Biochemist: The target is the DNA polymerase beta subunit from Desulfobacterales, possibly one domain of it: MNISQKNLATYRETARKKENAAKEQIQYRYKKAWKTAYNLSKILKEEFHVTETFVFGSLGYLRPELFHMHSDIDIAVRGLDHKKYYSAVARLMDCDFEVDLIMMDFASNKLRQRIEKEGILL

The starting design is an 80-residue minibinder: SELEEIVDELLELQKEAERSPGNSRLARLIKKIASNLVKQAENTDNPEALEIILRFAKKAIREFRKELGLPDDFDDDDDD

Modelled complex:
């Protein structure tokens, strides 16, 4: 086996290990993101009295490969007092994920319909 | 635009908060509010909803100014 063949085999094995590690990292982060989203929904319902909480965006597709290392948790709610929006954002900020909070009442009809159809109600 | 002016003020308040290590959480919150404001405003399709979103942003700016010890720039259009 010449040096070129050994170098090529080394590159292939390194690429496979990186791919496997990335897949495992995505699965771990995906599971952690869902646990976090559930806990944030509980906070929103208990402390801010929201009536409905949806997860949407990349996490809501239910496909771990679409939830990347820097993906946000996208949450939409009904029943949040508008005057408490800033307080709710502050409360949800204390976790390992970037969280976006959308009030359904202010979302476009298109986005609202998409969230209701494709989002996951918690 | 009014959205651009509000976002510019939020970013300036973020910089003011960053000048003191004791305000690092406040700086993060201001940055997050600005980001969410832009996202919410870009995803609304009517002027009335946008007006309400901007009114809440102005309210948040007043609260952030109070926390930073800055002058209050009162707007009488604020609602309960």
């Amino acid at each position: 086996m010449n040096i070129s063949q050994k170098n090529l085999a080394t590159y292939r094995e390194t690429a496979r290990k990186k791919e496997n590690a990335a897949k495992e990292q995505i699965q771990y982060r995906y599971k952690k993101a869902w646990k976090t989203a559930y806990n944030l929904s509980k906070i929103l319902k208990e402390e801010f009295h929201v009536t409905e909480t949806f997860v949407f965006g990349s996490l809501g597709y239910l496909r771990p490969e679409l939830f990347h290392m820097h993906s946000d948790i996208d949450i939409a709610v009904r029943g949040l007092d508008h005057k408490k929006y800033y307080s709710a954002v502050a409360r949800l900020m204390d976790c390992d994920f970037e969280v976006d909070l959308i009030m359904m009442d202010f979302a476009s009809n298109k986005l609202r319909q998409r969230i209701e159809k494709e989002g996951i109600l918690l | 635009s009014e959205l651009e002016e509000i976002v510019d003020e939020l970013l300036e308040l973020q910089k003011e908060a960053e000048r003191s290590p004791g305000n690092s959480r406040l700086a993060r919150l201001i940055k997050k509010i600005a980001s969410n404001l832009v996202k919410q405003a870009e995803n609304t399709d009517n002027p009335e909803a946008l007006e309400i979103i901007l009114r809440f942003a102005k309210k948040a700016i007043r609260e952030f100014r109070k926390e930073l010890g800055l002058p209050d720039d009162f707007d009488d259009d604020d609602d309960d």

Where do they meet?

Structural biologist: The binder's second helix lies across the target's helical Y86, V89, A90 and M93 and its strand around D100 and I102. The following loop and helix reach target F106 and S108. All structures and binding effects here are computed predictions, not measurements.

Biochemist: The starting design is our template, so what does R25I do? Binder R25 pairs with target D94, touches M93 and hydrogen-bonds to A90's backbone.

Structural biologist: It ranks about the same. I25 makes no lasting contact, but new ones elsewhere, including binder K32 against target M93, may compensate.

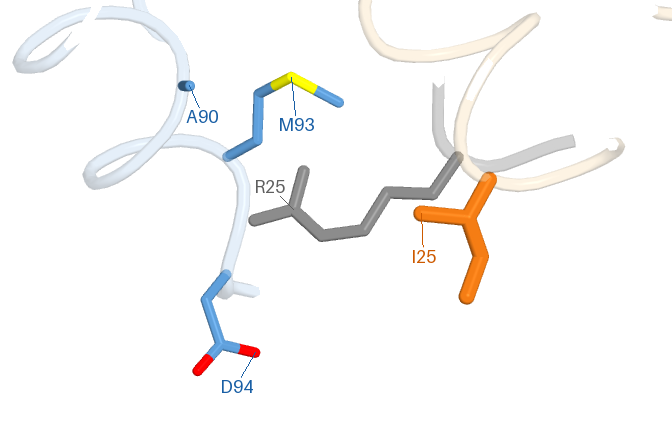
R25I beside target A90, M93 and D94, with the old side chain gray, the new orange and target residues blue. These views use one predicted model apiece and draw its polar contacts as dashes; the text follows the consensus of the predictions, so the two can differ.

Biochemist: And L29M+N36W? L29 rests on target A90 and M93, while N36 only grazes Y85, V89 and the V99–L101 strand.

Structural biologist: That variant is a poorer predicted binder, with no reliable placement. Tryptophan may be too bulky, but neither change is isolated.

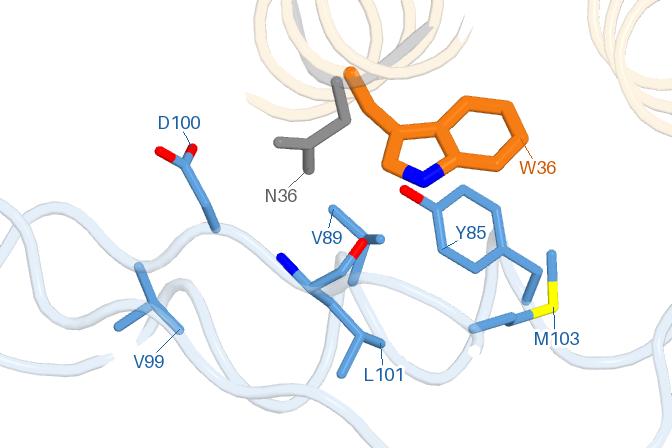
N36W, overlaid on the template's pose, near target Y85, V89 and D100.

Biochemist: What about Q40M+N43Q? Q40 touches target I102; N43 hydrogen-bonds to S108 and touches L111.

Structural biologist: Predicted binding is essentially unchanged. M40 shifts to target Y85 and M103, while Q43 retains L111 and the backbone-to-backbone bond with S108, which needs no particular side chain.

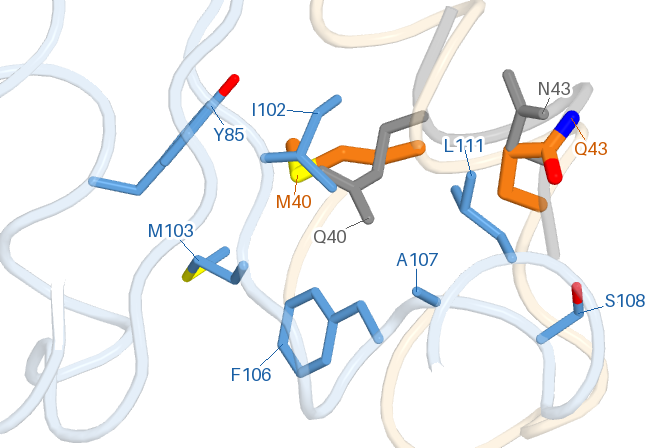
Q40M+N43Q among target Y85, I102, M103, S108 and L111.

Biochemist: D80 ends the binder, its backbone hydrogen-bonded to target K83. How does D80W fare?

Structural biologist: It ranks level with the template. W80 just brushes K83, so this tail position probably contributes little.

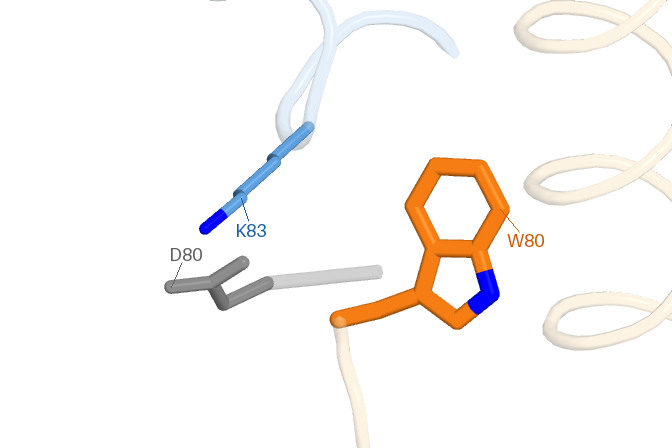
D80W beside target K83.

Biochemist: And I33W, where isoleucine sits against target Y86 and V89?

Structural biologist: It is predicted to bind more weakly, and its position becomes uncertain. The large indole probably cannot fit where the helices meet.

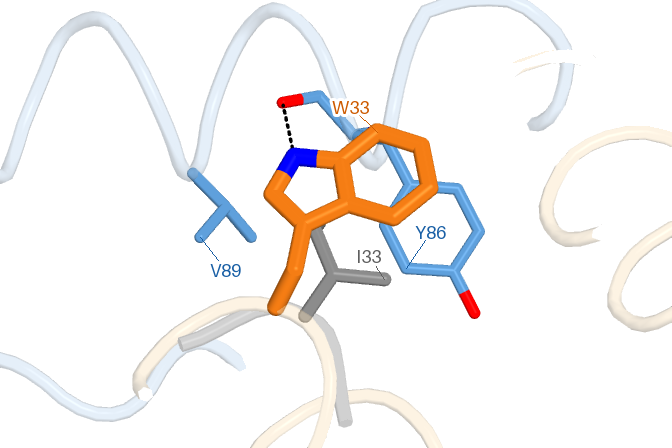
I33W beside target Y86 and V89.

Biochemist: What does L29Y do to leucine's contact with target A90 and M93?

Structural biologist: Predicted binding holds steady. Tyrosine keeps both and hydrogen-bonds to target Y86's backbone, perhaps gaining no more than it gives up in bonds to water.

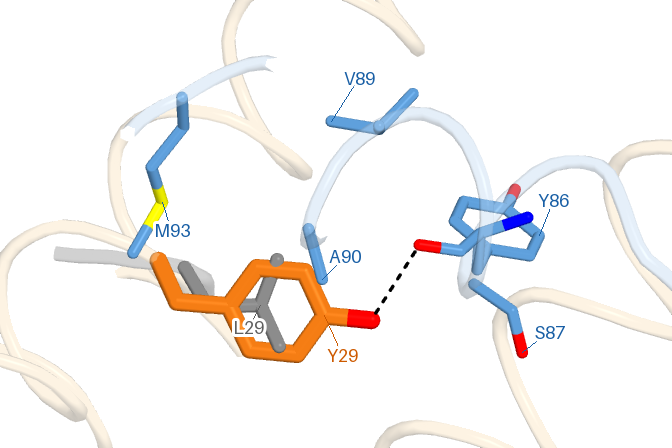
L29Y beside target Y86, A90 and M93.

Biochemist: N36 only skims target Y85, V89 and the strand. What about N36F?

Structural biologist: Its rank is about the same, although the ring settles against target Y85, V89, V99, D100 and L101. The contacts don't explain why that brings no gain.

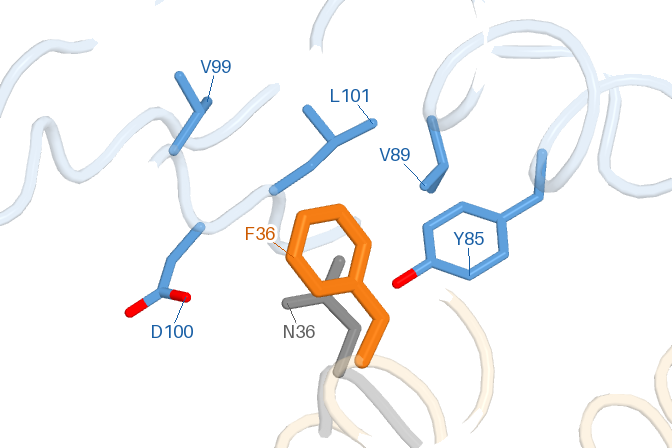
N36F among target Y85, V89, V99, D100 and L101.

Biochemist: And R28S, replacing an arginine that leans on target M93?

Structural biologist: It is a comparable predicted binder. Serine hardly reaches M93, and binder R25 also loses it, suggesting those contacts are dispensable. Our template is still the starting design.

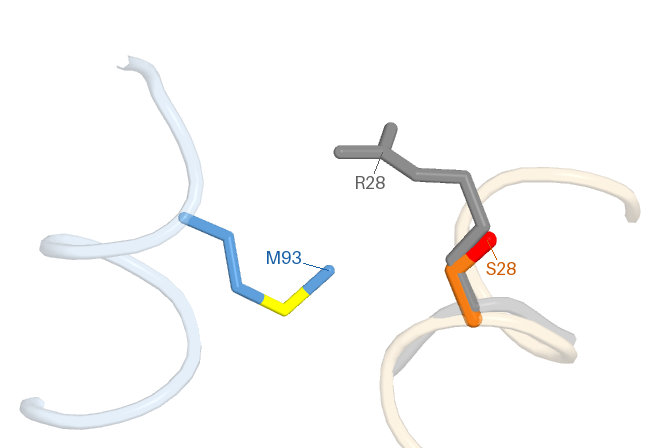
R28S beside target M93.

Biochemist: What about L29I, at the leucine touching target A90 and M93?

Structural biologist: It is predicted to bind more tightly and becomes the template. I29 keeps only M93. Binder K32 gains M93 as R25 and R28 lose it, and N36 engages target Y85 and V89. Branching nearer the backbone may reseat the helix favorably.

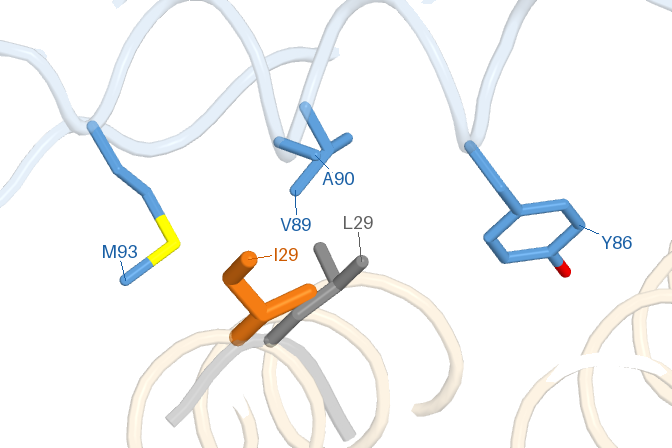
L29I beside target Y86, V89, A90 and M93.

Biochemist: A57, in the binder's third helix, touches target Y86. How does A57M do?

Structural biologist: It ranks lower. M57 finds no stable partner, binder A60 takes over Y86, and N36 loses target Y85, V89 and L101. The longer side chain may push the helices out of place.

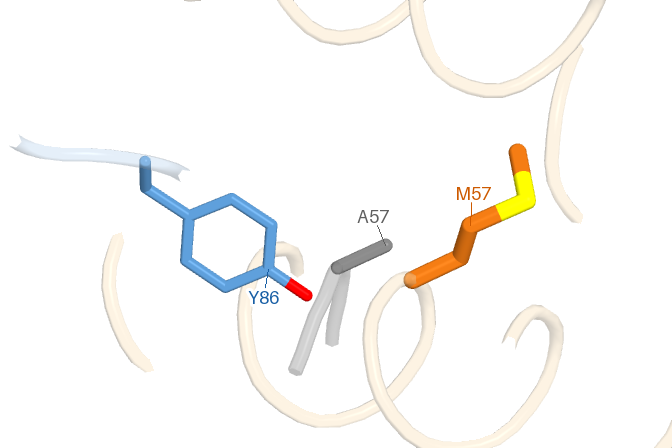
A57M beside target Y86.

Biochemist: And L26E+I30K? Neither original residue consistently touches the target.

Structural biologist: Together they are predicted to improve binding, and both enter the template. Neither new residue makes steady contact, but binder K32 gains target V89, and L37 and Q40 engage Y85, while N36 loses its hold. Charged residues may suit these positions in the helix, though the effect seems indirect and can't be assigned to either.

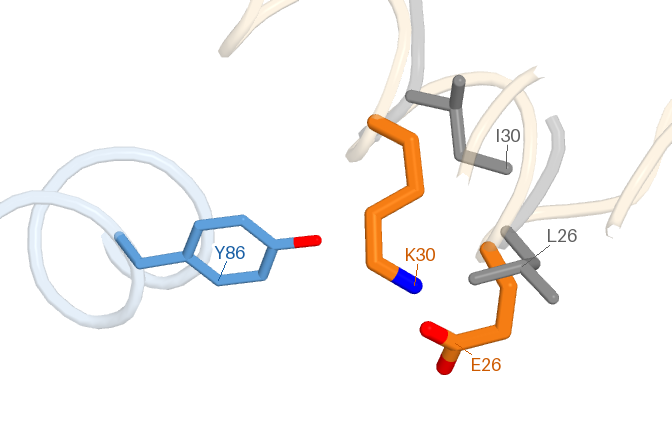
L26E+I30K with target Y86.

Biochemist: Q40 now touches target I102 and hydrogen-bonds to Y85 and the backbones of L101 and M103. What about Q40M alone?

Structural biologist: It is a far poorer predicted binder, without a dependable pose. Methionine cannot replace the amide's hydrogen bonds. The starting design lacks them, which may explain why it tolerates Q40M+N43Q.

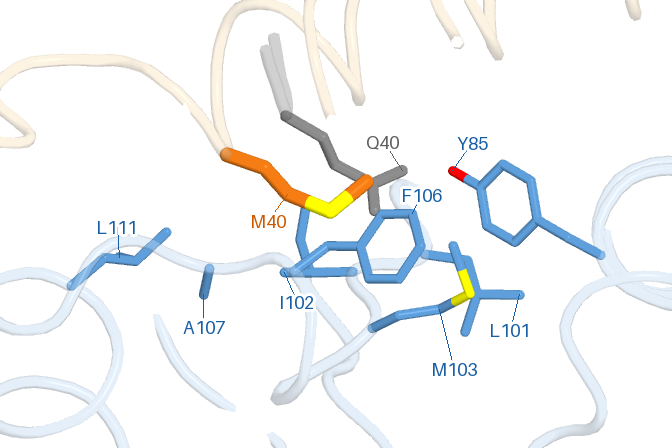
Q40M among target Y85, L101, I102 and M103.

Biochemist: K39 forms a salt bridge with target D100. What happens with K39Y?

Structural biologist: It ranks far lower. Y39 rests on target I102, and binder Q40 loses its bonds to Y85 and L101. Although binder K32 picks up target D72, losing the charge pair probably unsettles the helix.

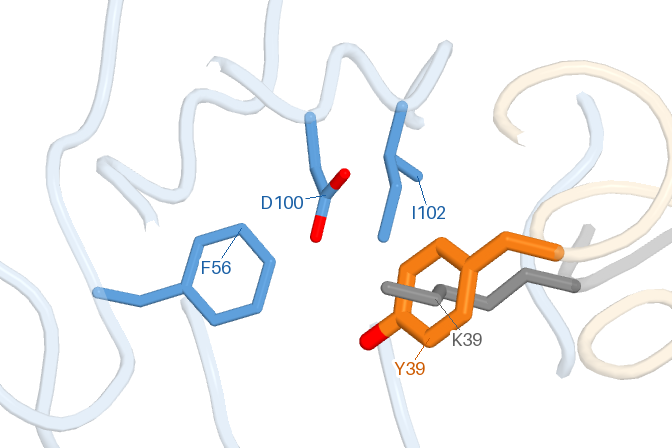
K39Y near target F56, D100 and I102.

Biochemist: And Q40M+N43D? That replaces the glutamine bonded to target Y85, L101 and M103, and the asparagine meeting S108 and L111.

Structural biologist: The pair is predicted to impair binding. M40 touches target I102, M103, F106 and A107 and takes over the S108 backbone bond, while D43 moves to K110. The helix seems to slip, plausibly for want of glutamine's bonds, though the drop is smaller than with Q40M alone.

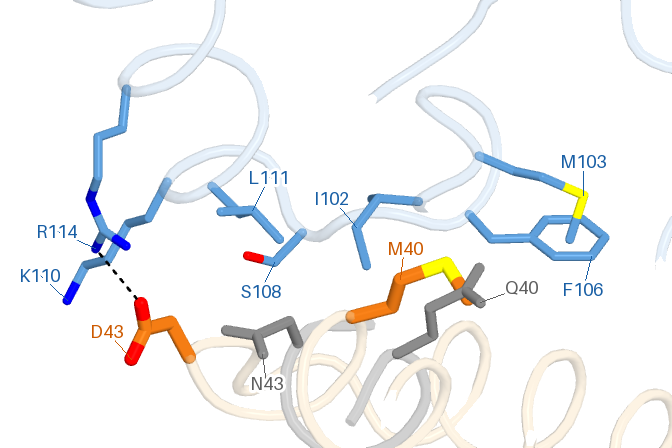
Q40M+N43D near target I102, M103, F106, S108 and K110.

Biochemist: What about K32R+T44D? K32 touches target V89 and M93, pairs with E98 and D100, and hydrogen-bonds to V99's backbone. T44 bonds to target F106's backbone.

Structural biologist: That variant is predicted to bind far more weakly and has no convincing pose. Arginine may not fit lysine's niche, or aspartate may fail to replace threonine's hydroxyl; either could be responsible.

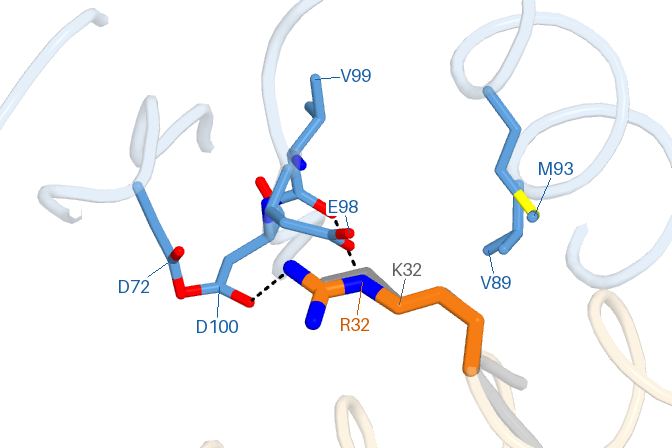
K32R near target V89, M93, E98, V99 and D100.

Biochemist: And K39R+D45M, where K39 pairs with target D100 and D45 lies against S108?

Structural biologist: It ranks much lower, with no trustworthy arrangement to inspect. Keeping the positive charge isn't enough in this pair, but the loop methionine could equally be the cause.

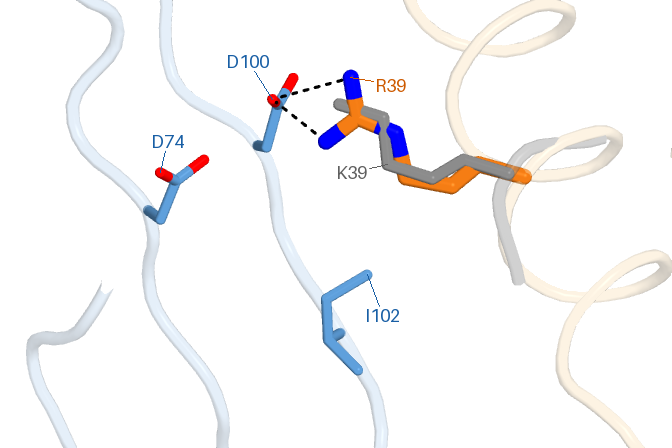
K39R near target D74, D100 and I102.

Biochemist: What does N36L do, with asparagine only lightly contacting target Y85, V89 and the strand?

Structural biologist: It is a far better predicted binder and becomes the template. L36 nestles against target V89 and D100, while binder Q40 gives up Y85, L101 and I102 and sits closer against M103. Leucine probably fills this largely nonpolar spot more comfortably than an aromatic ring, although phenylalanine and tryptophan appear only on the starting template.

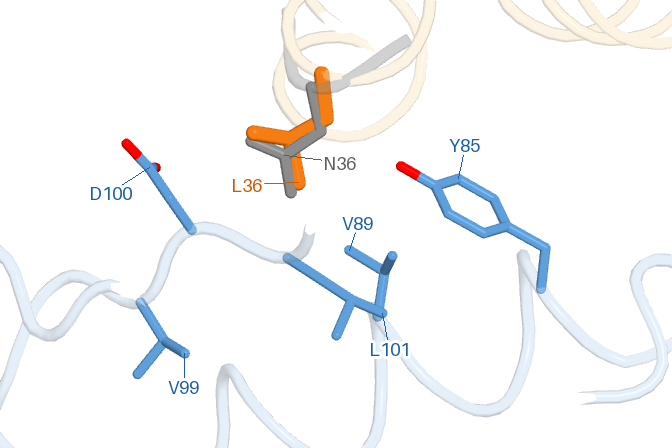
N36L among target Y85, V89, V99, D100 and L101.

Biochemist: Which design is best overall?

Structural biologist: The one carrying L26E+L29I+I30K+N36L. It ranks far above the start, with a confidently predicted interface: SELEEIVDELLELQKEAERSPGNSREARIKKKIASLLVKQAENTDNPEALEIILRFAKKAIREFRKELGLPDDFDDDDDD

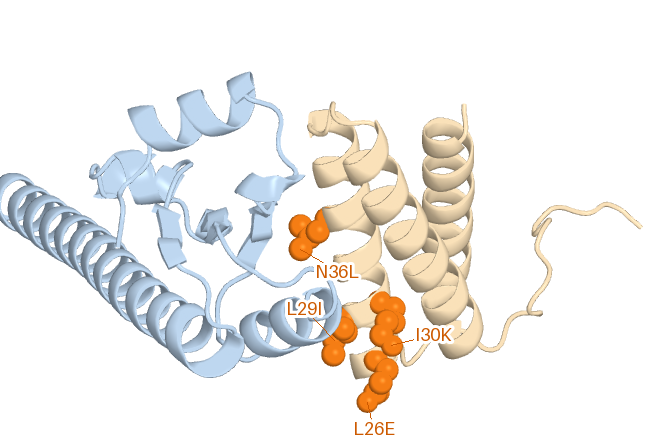
The final complex, target pale blue and binder pale orange, with side chains that differ from the start as orange spheres.

Biochemist: So what does this target want from a binder?

Structural biologist: The predictions favor medium-sized aliphatic side chains along the second helix: binder I29, I33, L36 and L37 cover target Y85, Y86, V89, A90 and M93. Beside them, they favor lysines at binder 32 and 39 facing the target's acidic E98 and D100, and glutamine at 40 bonding to target M103's backbone. The charged pair E26 and K30 is favored too, with K30 reaching target Y86 in the final model.

Binder N43 and T44 hydrogen-bond to the target's F106–S108 loop. In the third helix, I52, I53 and F56 add nonpolar contacts around target H82, Y86 and F106, though no variant tests them.

The predictions argue against extra bulk at binder 33 or 57, tyrosine at 39, and methionine at 40 once glutamine's bonds are in place. L29M+N36W, K32R+T44D and K39R+D45M are disfavored as pairs, while the changes at 25, 28 and 80 make little predicted difference.